The binder covers a broad surface of the REP element-mobilizing transposase RayT from Bacillaceae: the face and edge of a β-sheet, the neighbouring helices, and a loop rich in proline and aromatic residues. The binder is a 63-residue miniprotein with four helices and a short strand. All structures and binding effects here are computed predictions, with no experimental measurement behind them.

Target sequence: MVRPNRIWSPEHFHHVVSRGNWRANLFEEDLDFISFLNILDYSHRSTNLEIASYCLMSNHYHLLLRSQEVSLSKVMRKINKSYADYYNKKYEVSGHLFEERFFSKPIYELYGLLEVSRYIHMNPVEANIAAAPQNYRWSSFSYYYFPRKKYPPFINLTPITELFSGQNLNKQKQQYCSWMIKKLEIENLASK

Starting binder: MTLDEIMDSDDWEELAAARGYKPDDLNEPDDDDGRFGDNEANIRAALRPSDEFARFVREVLLA

Computed backbone of the complex, before any changes:
């Protein structure tokens, strides 16, 4: 028997996914992606929402987040409603931009945090829209990958990087990226 | 099966549930009139960038 799951665990990160209604595109141009990221920044500033990873695909998005002050449902409703309002006004459409439901999974184990972050960051490669994960503009992987790249104020690199023993943040980032890339190489060989 | 493949499936709720994901409703009314509620004033506030984020956009995303 599967133990009962909490819908919202304030102490743990969650992997959340939301997609466009009927798989419709959520993002048509660069400014749409930027507007969504701005809403993430607002959510972070308003509720101390922690975001460790994201990937914005054309018709869905993934977040790795922890919300200690506001329920996960409220956070996700606010994010999606704010973006849908922007989208519907800009493109002069009506109706529900997003599917009625989003999906979430609490991550209780530290290794699970790494696996979910890799899952999120590899999405553009698995979808064949980027040759390598660091090449996709609308994910957080480049902030882990490039040593001196500025990152958005709402990103918290620490929950992932502190899982590695490196002596400083840059070394920890290198260890994460090395782990991530070696895992990709092994999976590519196994798929032959 | 990747989560993206699951999200493309007509059976996505069953496949996601089998992997431990739980659905939640995005269209429920929000009864919070506070700072984070989804009323029109708060939605407009959510769309206005902070100075720090605007700088990030100029220096990193649009540079």
């Amino acid at each position: 028997m599967v133990r009962p799951n909490r819908i919202w665990s304030p102490e743990h990160f969650h992997h959340v996914v939301s997609r466009g209604n009927w798989r419709a595109n959520l993002f048509e141009e660069d400014l749409d992606f930027i507007s969504f990221l701005n809403i993430l920044d607002y959510s972070h500033r308003s509720t101390n929402l922690e975001i460790a990873s994201y990937c914005l695909m054309s018709n869905h998005y993934h977040l790795l987040l922890r919300s200690q002050e506001v329920s996960l449902s409220k956070v996700m409703r606010k994010i999606n409603k704010s973006y849908a309002d922007y989208y519907n006004k800009k493109y002069e459409v009506s109706g529900h931009l997003f599917e009625e439901r989003f999906f979430s999974k609490p991550i209780y184990e530290l290794y699970g945090l790494l696996e979910v972050s890799r899952y999120i960051h590899m999405n553009p490669v698995e979808a064949n829209i980027a040759a390598a994960p660091q090449n996709y503009r609308w994910s957080s992987f480049s902030y882990y990958y490039f040593p001196r790249k500025k990152y958005p104020p709402f990103i918290n690199l620490t929950p992932i990087t502190e899982l590695f023993s490196g002596q400083n943040l840059n070394k920890q980032k290198q260890q994460y990226c090395s782990w991530m890339i070696k895992k990709l190489e092994i999976e590519n060989l196994a798929s032959k | 099966m990747t989560l993206d493949e699951i999200m493309d499936s007509d059976d996505w709720e069953e496949l996601a549930a089998a992997r431990g994901y739980k659905p939640d409703d995005l269209n429920e009314p929000d009864d919070d009139d506070g700072r984070f509620g989804d009323n029109e004033a708060n939605i407009r506030a959510a769309l206005r960038p902070s100075d720090e984020f605007a700088r990030f956009v100029r220096e990193v995303l649009l540079a």

Each step makes substitutions in the parent, the best design up to that point, and is compared with it.

## Step 1: G20K+D38N+L47Q

With G20K+D38N+L47Q, binding to the target drops, per the model. Binder Leu47 packs against target Ile39 and Tyr86, whereas the polar glutamine only grazes that patch. Binder Lys20 and Asn38 find no lasting partner, and the binder shifts. Lost hydrophobic packing is a plausible cause, though the substitutions are not separated.

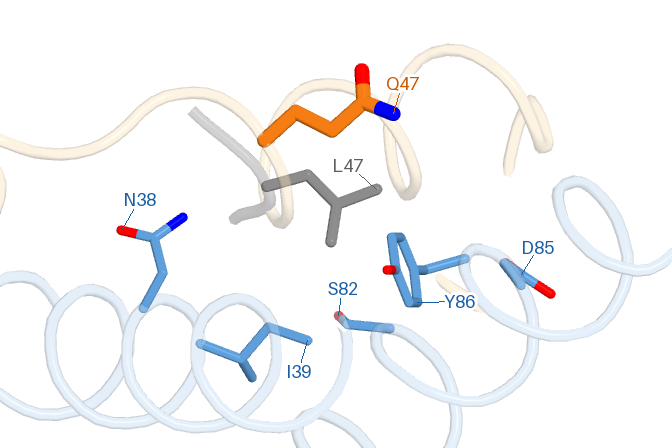
L47Q, with the old side chain gray, the new one orange, and target residues including Asn38, Ile39 and Tyr86 blue. Only one of the repeated predictions is pictured each time, with dashes for its possible hydrogen bonds; the discussion ignores those that don't recur across predictions.

## Step 2: D38T+R48T

Here's what D38T+R48T does to this binder: it raises predicted affinity. Binder Thr38 lies against target Lys78 and Lys81, where aspartate reached only Lys81; its methyl group may suit the lysines' hydrocarbon stems. Binder position 48 stays peripheral, while neighbouring Pro49 gains contact with target Asn38. Either substitution could be responsible, and both carry forward.

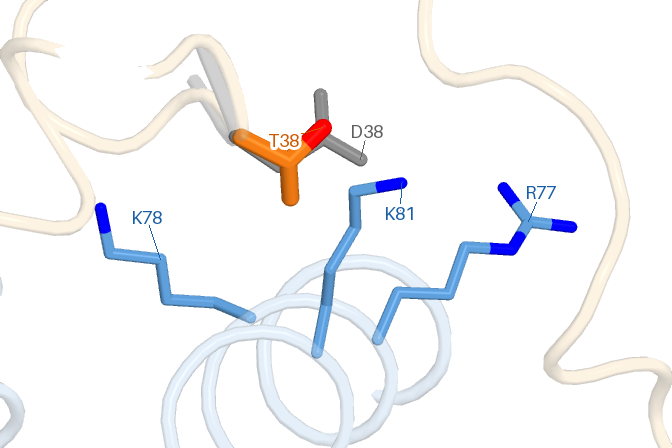
D38T beside target Arg77, Lys78 and Lys81.

## Step 3: F56A

F56A retains about the parent's predicted affinity. Binder Phe56 touches target Tyr143, Tyr151 and Pro152, and alanine keeps only the proline. The ring appears dispensable, perhaps because binder Val60 picks up Tyr151. The parent is kept.

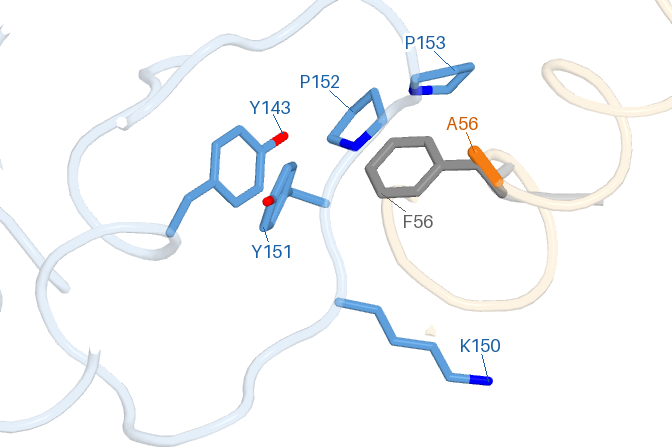
F56A near target Tyr143, Tyr151 and Pro152.

## Step 4: A46Q+S50Y

For A46Q+S50Y, the direction of modelled binding is downward. Binder position 46 trades target Tyr42 for Ile39, and position 50 loses its hydrogen bond to target Asp41. The binder moves, and its Leu3 leaves target His62 and Tyr119, suggesting that the larger side chains do not fit the original arrangement.

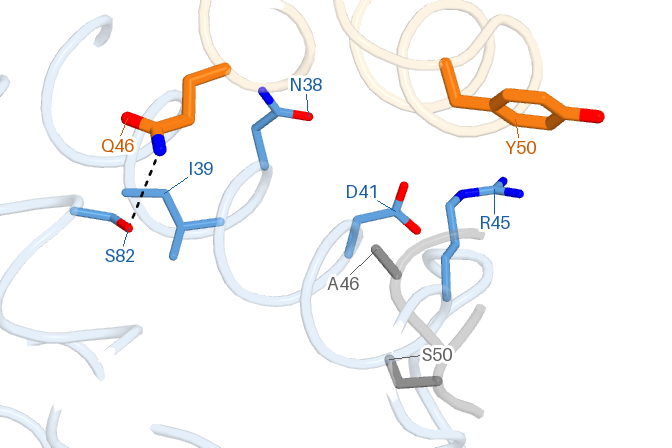
A46Q+S50Y near target Asn38, Ile39, Asp41 and Arg45, with the old binder overlaid on the new pose.

## Step 5: D25W+F36D+T48S

For the D25W+F36D+T48S variant, predicted affinity falls relative to the parent. Binder Phe36 nestles among target residues including Tyr42, Val70, Val75 and Lys78; aspartate, small and charged, holds none of them. That loss probably outweighs the new packing of binder Trp25 on target Arg3, Glu100 and Arg101. Binder position 48 remains marginal.

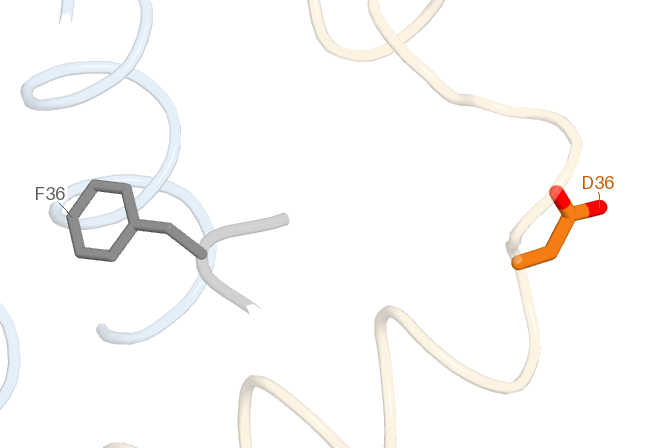
F36D, with the old binder overlaid on the new pose and no target residue near enough to draw.

## Step 6: E28H+F36L+A45G

Computed binding, given E28H+F36L+A45G, drops. Binder Leu36 merely brushes target Lys74, hinting that hydrophobicity alone cannot replace the aromatic ring. The blame may be shared: binder His28 loses the glutamate's salt bridge to target Arg6, and binder Gly45 gives up most of the contact with target Tyr42.

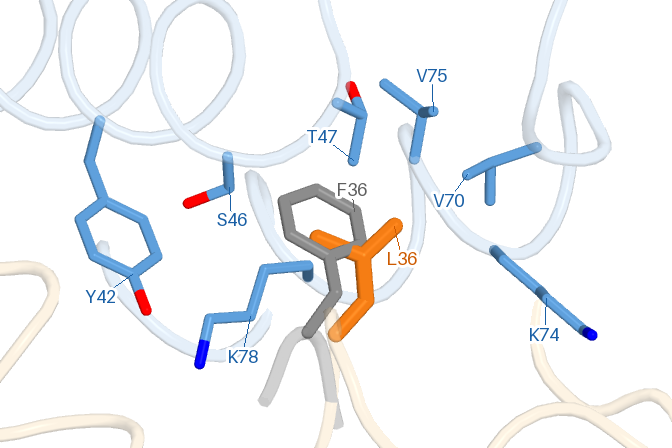
F36L with target Tyr42, Val70, Lys74, Val75 and Lys78.

## Step 7: L3W

With L3W, binding rises, per the model. In the binder's first helix, Leu3 contacts target His62, Tyr119 and Asn123. Tryptophan keeps the first two and extends to His15 and Val17 on the target's sheet, so its broad ring probably covers this surface more fully. This lone substitution carries forward.

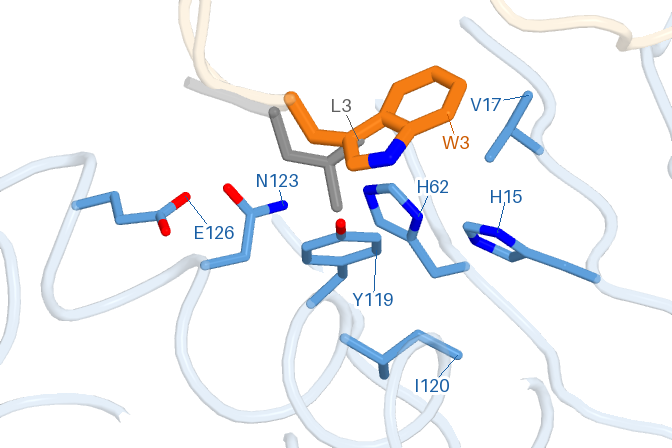
L3W among target His15, Val17, His62 and Tyr119.

## Step 8: S9Y+Y21H+L61E

S9Y+Y21H+L61E lowers predicted affinity sharply. Binder Tyr21 hydrogen-bonds to target His15 and rests on Phe103, Ser104 and Lys105; histidine abandons them all. This seems the likeliest cause, since binder Tyr9 keeps the backbone bond to target Arg19 and binder Glu61 adds a salt bridge to target Arg137.

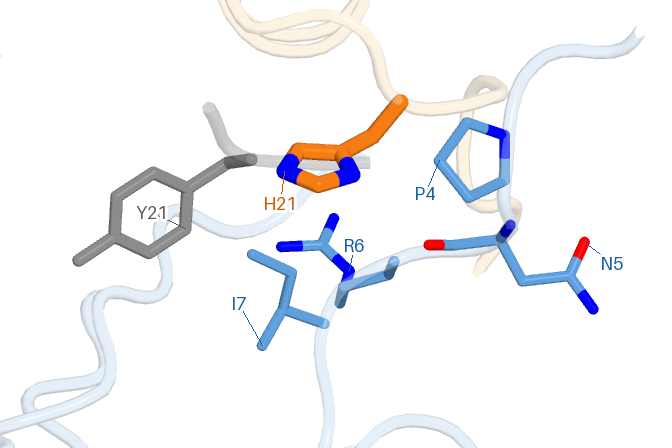
Y21H near target Pro4, Asn5, Arg6 and Ile7, with the old binder overlaid on the new pose.

## Step 9: R19H+K22E+T38D

R19H+K22E+T38D leaves expected affinity diminished versus the parent. Binder positions 19 and 22 keep their backbone bonds to target Lys105 and Ser104. Binder Asp38 forms a salt bridge with target Lys81 but loses Lys78. As in step 2, packing against both lysines may matter more than pairing charges.

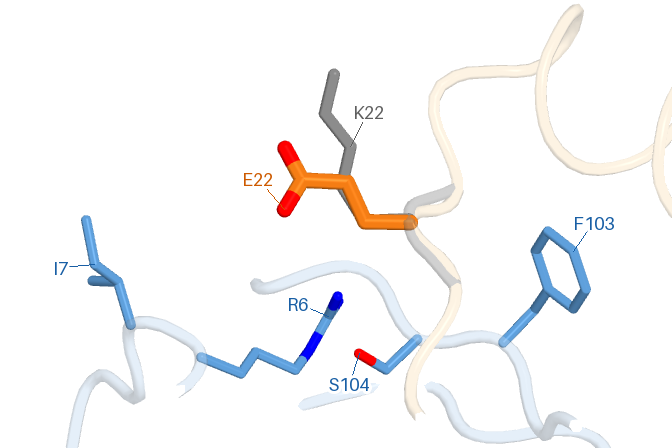
K22E beside target Arg6, Ile7, Phe103 and Ser104.

## Step 10: E13Q+R19L+I43Q

For E13Q+R19L+I43Q, modelled binding heads steeply downward. Binder position 13 loses its salt bridge to target Arg101, and position 19 its bond to target Lys105. Binder Ile43, which lay against target Lys81, Ser82 and Asp85, gives way to a glutamine with only a hydrogen bond to Ser82. The binder shifts and its strand partly unpairs, so no single cause stands out.

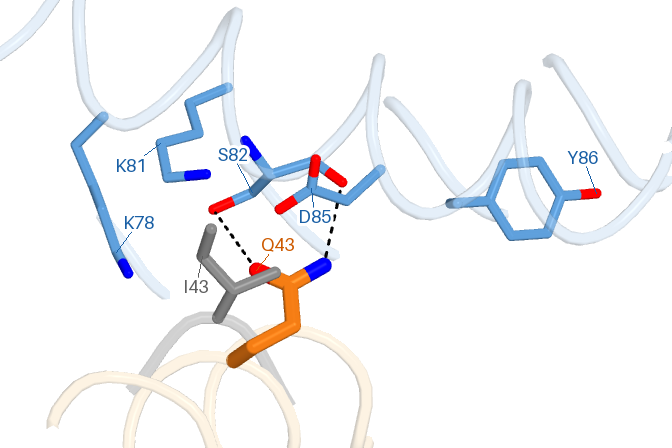
I43Q facing target Lys81, Ser82 and Asp85.

## Step 11: S9Y+P23F+G37E

For the S9Y+P23F+G37E variant, predicted affinity falls far below the parent's. All three positions keep their target partners: Arg19 for position 9, Arg101 and Phe103 for 23, and Lys78 for 37. These contacts do not explain the result. Proline and glycine may support backbone shapes that their replacements disfavor.

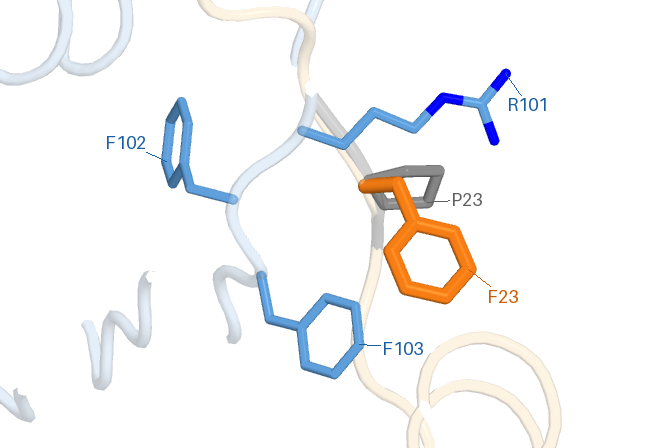
P23F against target Arg101, Phe102 and Phe103.

## Step 12: R19Y+A46W

Computed binding, given R19Y+A46W, drops heavily. Binder Trp46 touches target Tyr42 and Ser82 but loses alanine's backbone bond to target Asn38. Binder position 19 moves from target Lys105 to Tyr86, and the displaced binder's Trp3 leaves target His15 and His62. Together with step 4, this suggests little room at position 46.

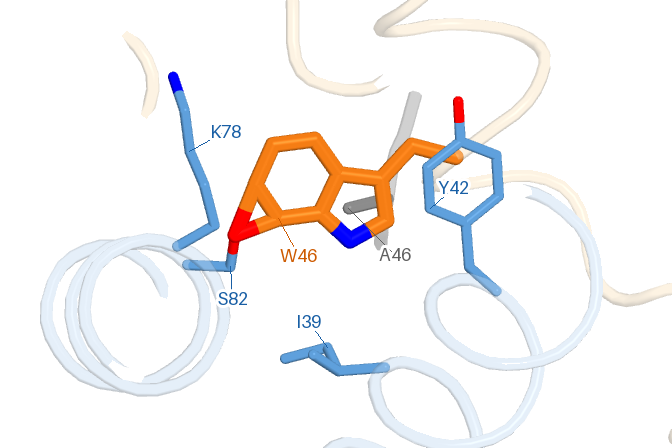
A46W among target Ile39, Tyr42, Lys78 and Ser82.

## Step 13: S9D+F56V+V57M

With S9D+F56V+V57M, binding drops, per the model. In the binder's last helix, Val56 only skims the target loop that phenylalanine covered, and position 57 swaps target Ile34 for Pro152. Binder Asp9 keeps the backbone bond to target Arg19. Because alanine is tolerated at 56, losing the ring is unlikely to be the whole explanation.

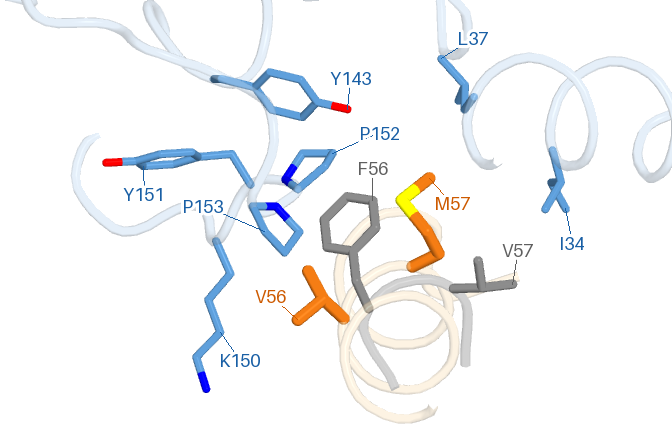
F56V+V57M near target Ile34, Tyr151, Pro152 and Pro153.

## Step 14: P49F

Here's what P49F does: it greatly lowers predicted affinity. Binder Pro49, in the loop before the last helix, rests on target Asn38. Phenylalanine also reaches target Ile34, but the whole binder docks differently. Proline's compact, rigid ring may be what positions the flanking helices.

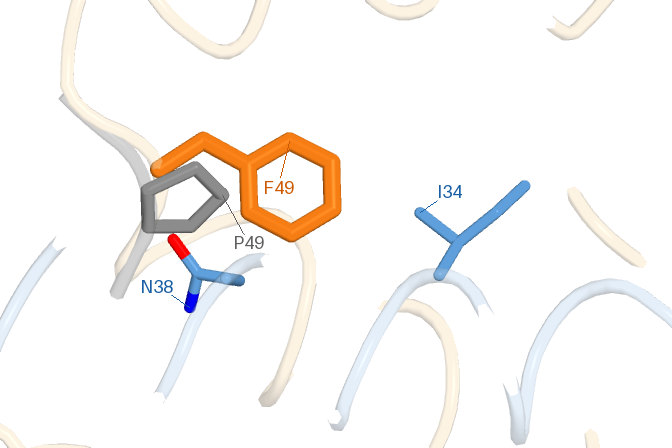
P49F beside target Ile34 and Asn38.

## Step 15: W3N+T38D

W3N+T38D leaves expected affinity much diminished versus the parent. Binder Asn3 hydrogen-bonds to target Tyr119 but no longer reaches His15 or Val17, and binder Asp38 again loses target Lys78. Both substitutions remove packing seen in earlier improvements, so both may contribute.

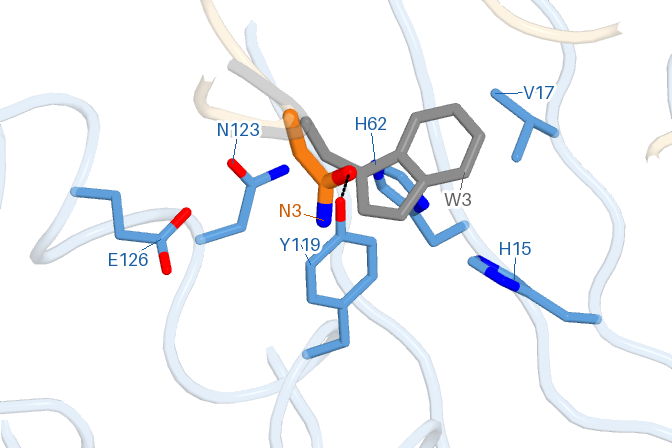
W3N with target His15, Val17, His62 and Tyr119.

## Step 16: R19Q+N42F

For R19Q+N42F, modelled binding shows no clear movement. Binder Gln19 preserves the backbone bond to target Lys105. Binder Phe42 replaces a backbone bond to target Lys78 with packing on that lysine and target Tyr42, while binder Phe36 loses some contacts. Gains and losses may cancel, and the parent is kept.

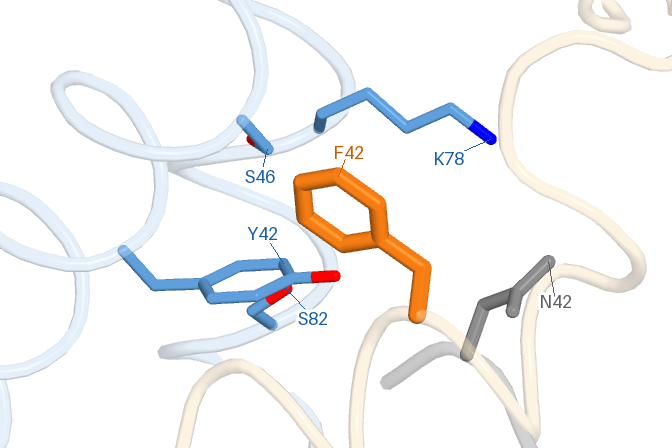
N42F near target Tyr42, Ser46, Lys78 and Ser82.

## Step 17: D8N+D24H+R35P

For the D8N+D24H+R35P variant, predicted affinity rises relative to the parent. Binder Asn8 adds a hydrogen bond to target Asn59. Binder His24 gives up aspartate's salt bridge to target Arg6, keeps Ser73 and Phe102, and gains packing on Ile7 and a hydrogen bond to Ser104. Binder Pro35 settles against target Tyr42 and Ser46 and adds a backbone bond to Lys78. The credit cannot be divided, and all three are kept.

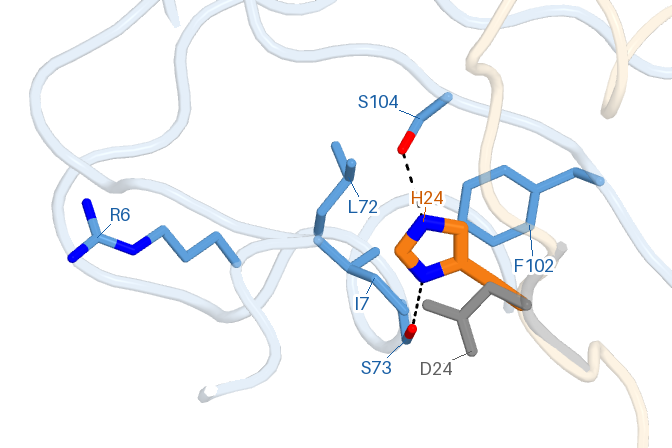
D24H among target Arg6, Ile7, Ser73, Phe102 and Ser104.

## The resulting design

The best design carries L3W+D8N+D24H+R35P+D38T+R48T and is predicted to bind far better than the start.

Final binder: MTWDEIMNSDDWEELAAARGYKPHDLNEPDDDDGPFGTNEANIRAALTPSDEFARFVREVLLA

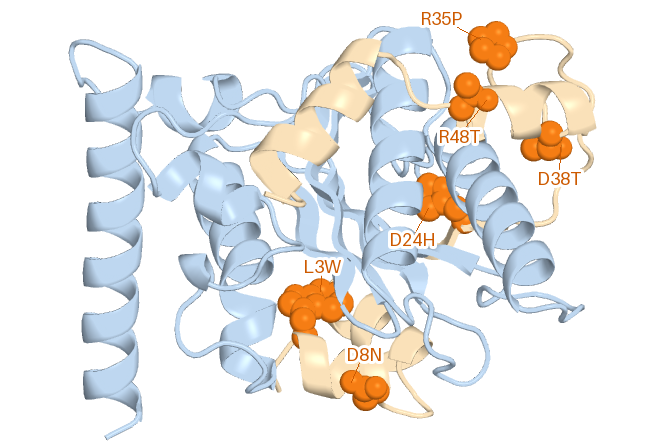
The whole final complex, with the target pale blue, the binder pale orange, and side chains that differ from the start as orange spheres.

## What this target wants

The predictions favor aromatic side chains at three binder positions: Trp3 over target His15, Val17, His62 and Tyr119; Tyr21 against target His15 and Phe103; and Phe36 between the target's helices. Only Trp3 is tested alone, so the other two are inferences from combined substitutions.

Between these anchors, the favored binder pairs its strand with target Phe102 and Ser104 and keeps Glu13 opposite target Arg101. Along the target's helices it presents Thr38, hydrophobic Ile43 and Leu47, and a small Ala46. Binder Asn8, His24 and Pro35 are favored as a set, while the ring at position 56 appears optional.

The predictions argue against small polar residues at binder positions 3 and 36, aspartate at 38, glutamine at 43 or 47, and bulk at 46. They also favor keeping binder Pro49 and, less certainly, Pro23 and Gly37: variants that replace them lose much predicted affinity even though the local contacts survive.